Let's begin with the starting design, a 73-residue minibinder modelled against Cmr5, a protein of bacterial type III-B CRISPR systems. Nobody measured binding here: every structure and outcome came from prediction.

The target: MNKIKTLNQERASFVLSKIEEVKTKGKKYQEKFKTNAKRLSSLIISNGLLPTLAFLKSSSDRKPVYDVLDEWLKNKRFCQNDALAELLNSDAVKLRLVTMEALEFANWLKRIVEVEMEK

The starting binder: MKPLTDAEFEGQNFSEEDIEKLLAFAKEINAKVDDDGSEDGEDKVMKKIKKVMESLFNGDFDDDTPKKILESD

The binder lay on its second and third helices. Its V45, M46, I49 and M53 covered a hydrophobic patch around target P51 and F55, while its F14, I19 and L22 gathered on target L88. Binder N30, D34 and E42 made polar contacts with target R62.

The first mutant carried Q12L, L23Y, N30Q and M46L, and the model suggested much looser binding. No reliable placement emerged. Binder M46 had rested on target N47, P51 and F55; branched leucine may have fitted poorly there, though any of the changes could have been responsible.

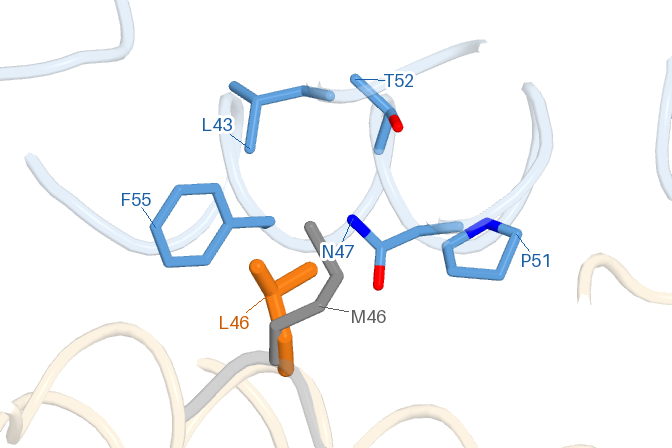
M46L beside target N47, P51 and F55, with the old side chain gray, the new one orange and target residues blue. Each close-up shows one of several predicted models, with close polar atoms joined by dashes; the text goes by what most predictions agree on, which may be fewer bonds.

Next came F14Y, L23S, N30G and M46S, and predicted binding was severely impaired. Again the pose was uncertain. The small replacements probably gave up packing, and glycine could not reproduce binder N30's side-chain hydrogen bonds to target S58 and R62.

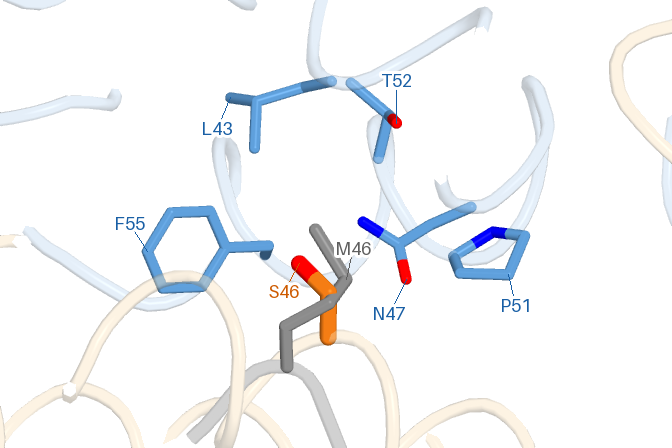
M46S with target N47, P51 and F55.

Under A26S, D34W and M53L, the modelled interface became neither stronger nor weaker. Leucine covered target L50 and P51 as methionine had. Tryptophan lost the salt bridge to target R62, but binder D35 took it over, perhaps compensating.

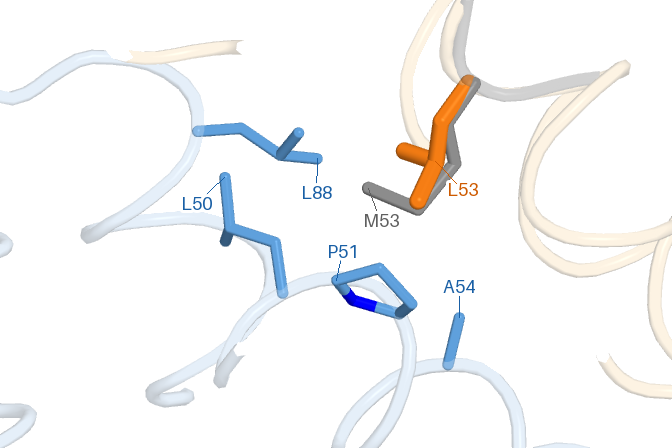
M53L with target L50 and P51.

With N13K, L22R and N30E, predicted engagement fell far below that of the incumbent, our best design so far. Arginine abandoned leucine's packing on target L88, a poor partner for a charge. Binder E30 paired with target R62, but the hydrogen bond to target S58 and binder D34's bridge disappeared.

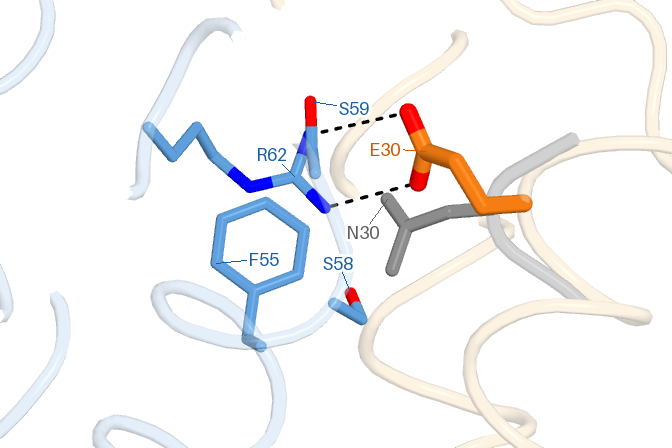
N30E with target S58, S59 and R62.

Under K27M, E39R, E42D and M46D, the computed interaction was strongly disfavoured. Without a trustworthy pose, I can only infer why: aspartate put charge where methionine had covered target P51 and F55, and the new arginine may have repelled target R39.

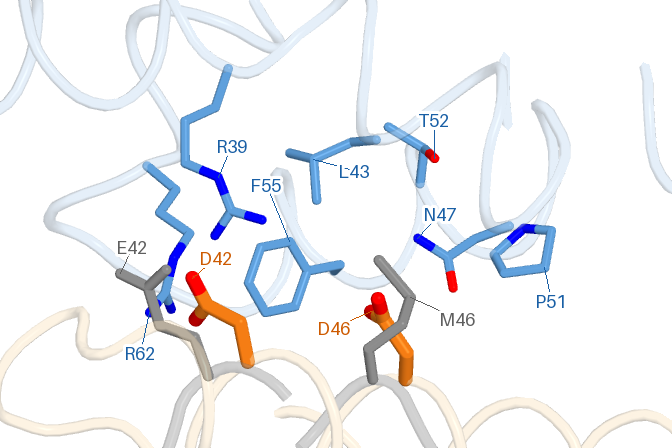
M46D and E42D, overlaid on the earlier pose, with target R39, P51, F55 and R62.

For F14M, L23A and K27D, the model suggested far looser binding. Methionine still touched target L88, but alanine and aspartate lost their predecessors' packing around target K57 and S58. The binder shifted, and its N30 and D34 let go of target R62.

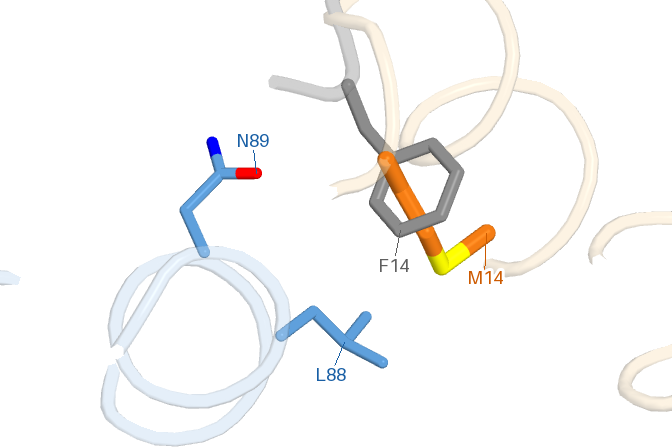
F14M with target L88 and N89.

The binder then received L22K, A26L and M46Q, and a large predicted impairment followed. The model could not settle on a pose. Polar side chains had replaced hydrophobic ones facing target L88 and F55, a plausible cause.

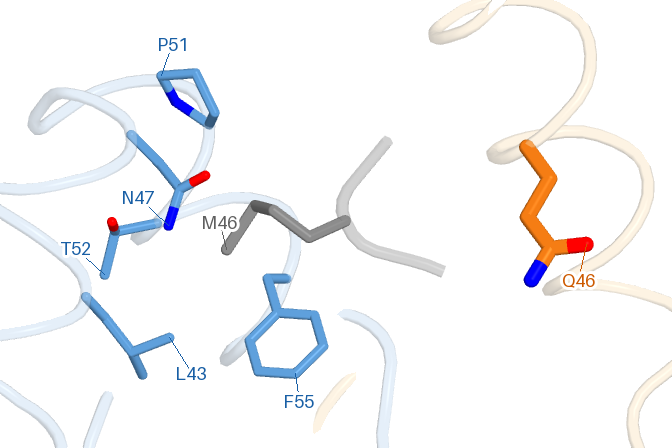
M46Q, overlaid on the earlier pose, with target N47, P51 and F55.

Under D6N, E10A, F14W and E42D, the predicted interface became stronger, and this mutant became the incumbent. The pose shifted. Binder N6, unlike the aspartate before it, engaged the target, hydrogen-bonding to its T99 and the backbone of its L49 and L50. Binder G11 gained a backbone bond to target L88, where tryptophan maintained the aromatic packing. The shortened acid still bridged target R39 and R62. The newly engaged N-terminal stretch may explain the gain, but no change was tested alone.

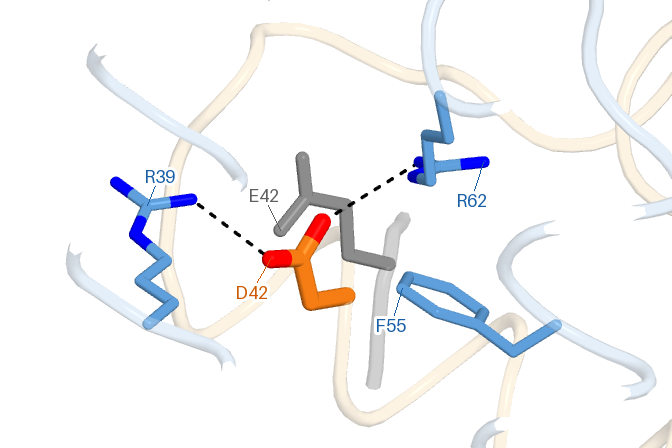
E42D with target R39, F55 and R62.

With L4H, N30D and M46F, computed engagement was reduced. Phenylalanine extended methionine's contacts to target L43 and T52, so touching more did not guarantee a gain. Aspartate bridged target R62 but lost the hydrogen bond to target S58, and the binder's contacts with target R39 thinned.

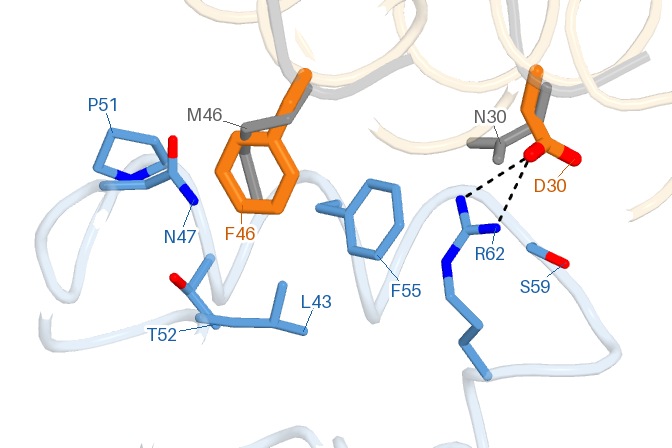
M46F and N30D with target L43, T52, F55 and R62.

Under K2A, P3F and G11S, the predicted interaction was favoured, and all were carried forward. The contacts hardly explained it. Binder A2 and F3 only grazed target I45, and binder A7 gained packing on target A92. Serine lacked glycine's backbone bond to target L88 here, although later models showed it.

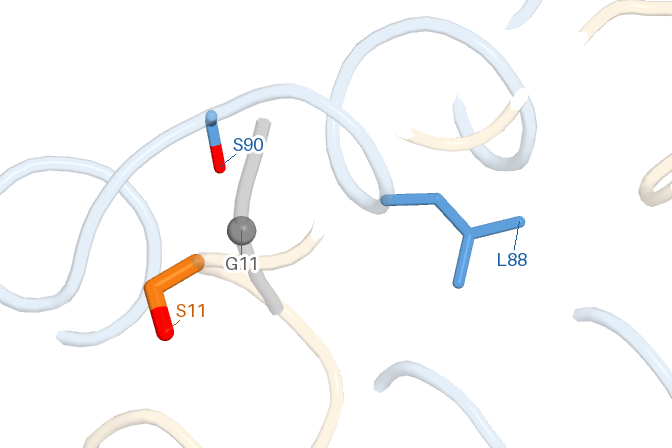
G11S with target L88 and S90.

For F9I, K50I and D62S, the model suggested looser binding. Binder F9 had packed on target P51, which the smaller I9 no longer reached. Binder I50 kept lysine's packing but could not hydrogen-bond to target N47.

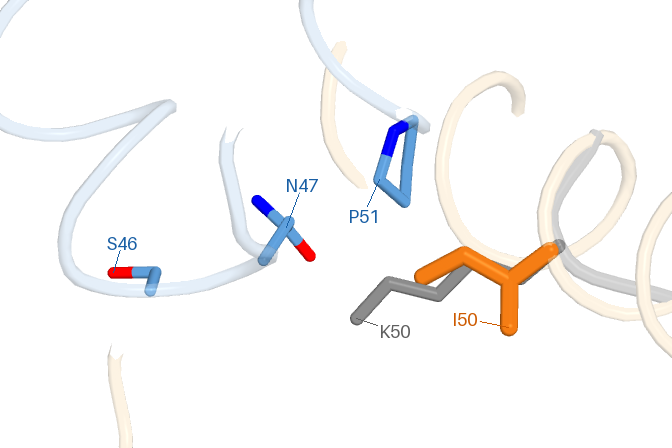
K50I with target S46, N47 and P51.

Then came A24K, N30S and D43R, and predicted binding was enhanced, making this the incumbent. Serine kept asparagine's hydrogen bonds to the target S58 side chain and R62, with a smaller footprint. The other new residues had no lasting target contact, and binder D42 lost its bridge to target R62, so the reason remained unclear.

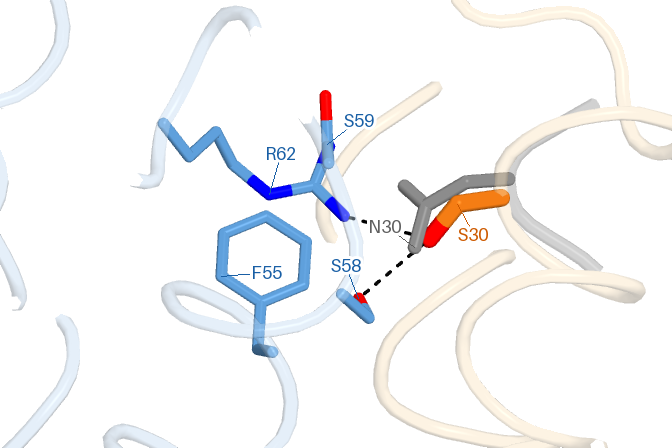
N30S with target S58 and R62.

Under S11M, I49Y and M53V, the modelled interface became much weaker. No dependable pose remained. Tyrosine may have crowded target A54 and F55, where isoleucine had fitted, and valine may have been too short for target L50 and P51.

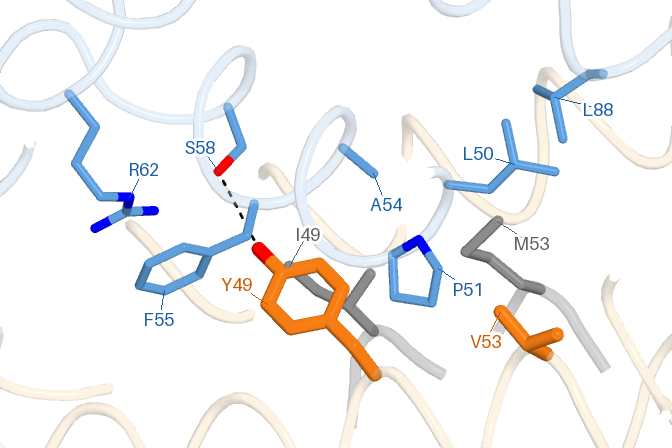
I49Y and M53V with target L50, P51, A54 and F55.

With T5L, E20K and S55A, predicted engagement was comparable to the incumbent's, which stayed. None of these positions had held the target steadily, and the new leucine merely brushed the surface around target I45 and T99.

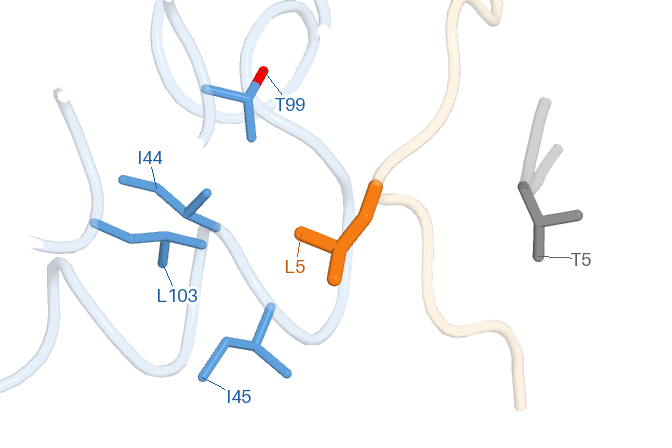
T5L, with the old binder overlaid on the new pose, beside target I44, I45, T99 and L103.

Under S11Y, D42F, I49Q and K50T, the computed interaction was heavily disfavoured. Phenylalanine packed on target R39 but forfeited the salt bridge. Glutamine exchanged packing on target A54 for a hydrogen bond to target S58, while tyrosine and threonine lost bonds to target L88 and N47, respectively. The new contacts apparently could not repay those losses.

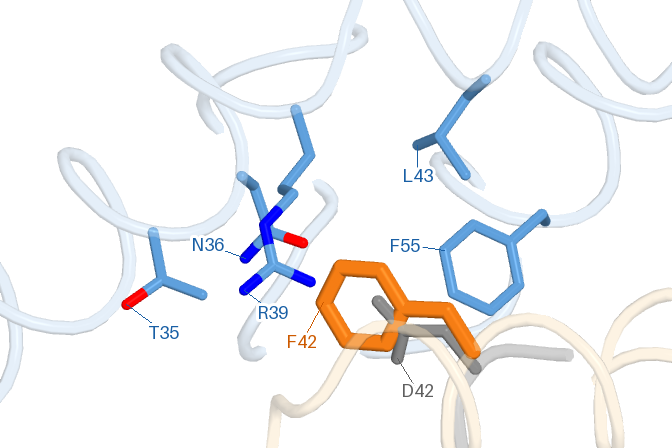
D42F with target R39, L43 and F55.

For A10I, Q12Y, L22Y and I49D, the model suggested far looser binding. It offered no convincing placement. Aspartate would have brought charge against target A54 and F55, and the bulkier loop residues might have crowded target S90 and D91.

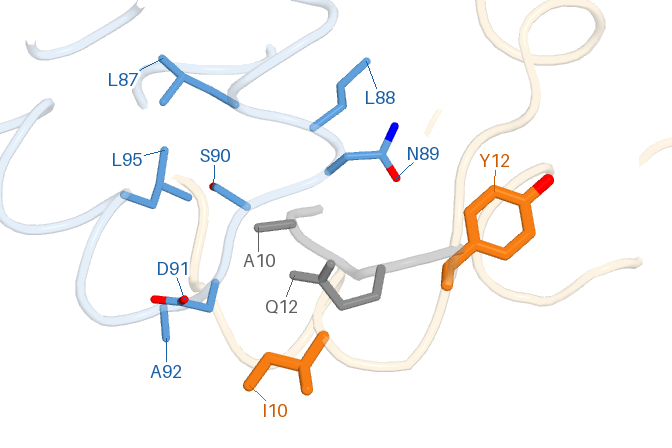
A10I and Q12Y, overlaid on the earlier pose, with target N89, S90 and D91.

The binder was next changed by E8K, Q12H and K50I, with no net predicted effect, so the incumbent stayed. Lysine lost glutamate's packing on target L95, and histidine moved glutamine's hydrogen bond from the backbone of target S90 to that of N89. K50I again removed the bond to target N47. Its tolerance here hinted that F9I had been the earlier liability, although binder F9 also slipped off target P51 in this mutant.

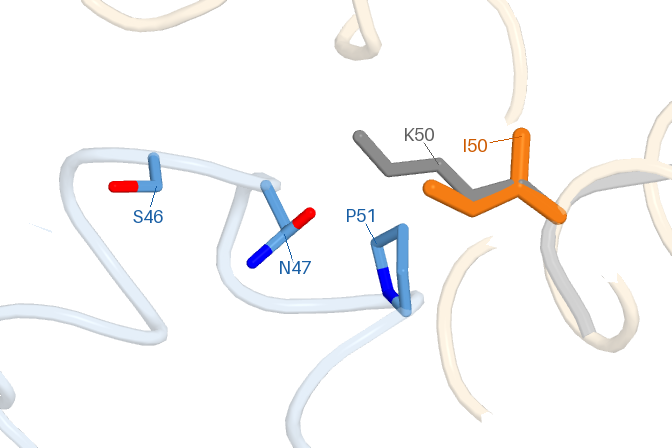
K50I with target S46, N47 and P51.

Under Q12F, G37L, E39R and M53Q, the predicted interface became much weaker. Leucine added packing on target K32 and T35, but the new arginine sat close to target R39, positive against positive. Binder Q53 lost methionine's contact with target L50, and the binder loop shed its hydrogen bonds to target L88 and S90.

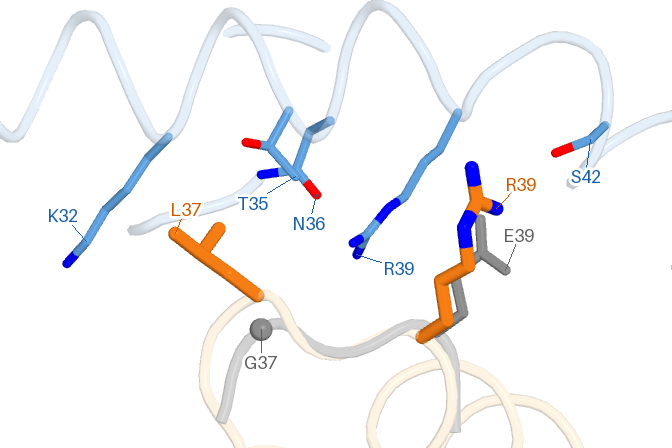
G37L and E39R with target K32, T35 and R39.

That left the incumbent as the overall best, combining K2A, P3F, D6N, E10A, G11S, F14W, A24K, N30S, E42D and D43R. It was predicted to bind far better than the start, with a confidently modelled interface.

Its sequence: MAFLTNAEFASQNWSEEDIEKLLKFAKEISAKVDDDGSEDGDRKVMKKIKKVMESLFNGDFDDDTPKKILESD

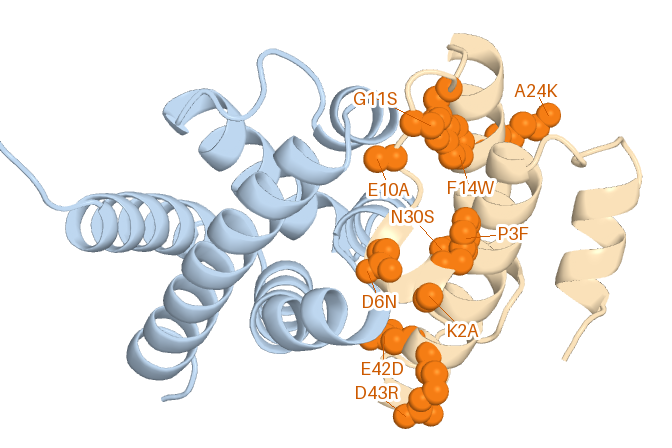
The final complex, with the target pale blue, the binder pale orange and side chains that differ from the start as orange spheres.

So what did this target want? Remembering that changes always came in groups, the predictions favoured a hydrophobic centre against target L50, P51, A54 and F55: binder V45, M46 and I49, with methionine or leucine at 53. They favoured aromatic binder residues at 9 and 14, against target P51 and L88, with I19, L22 and L23 retained, and small residues at binder 10 and 11, in a loop hydrogen-bonding to the backbone of target L88 and S90.

At the polar edge, they favoured serine or asparagine at binder 30 for target S58 and R62, and acids at binder 35 and 42 for target R62 and R39. Lysine's hydrogen bond at binder 50 seemed dispensable. They argued against polar or charged residues at binder 22, 46, 49 and 53, bulk at binder 11, and a positive charge at binder 39, facing the target's own arginine.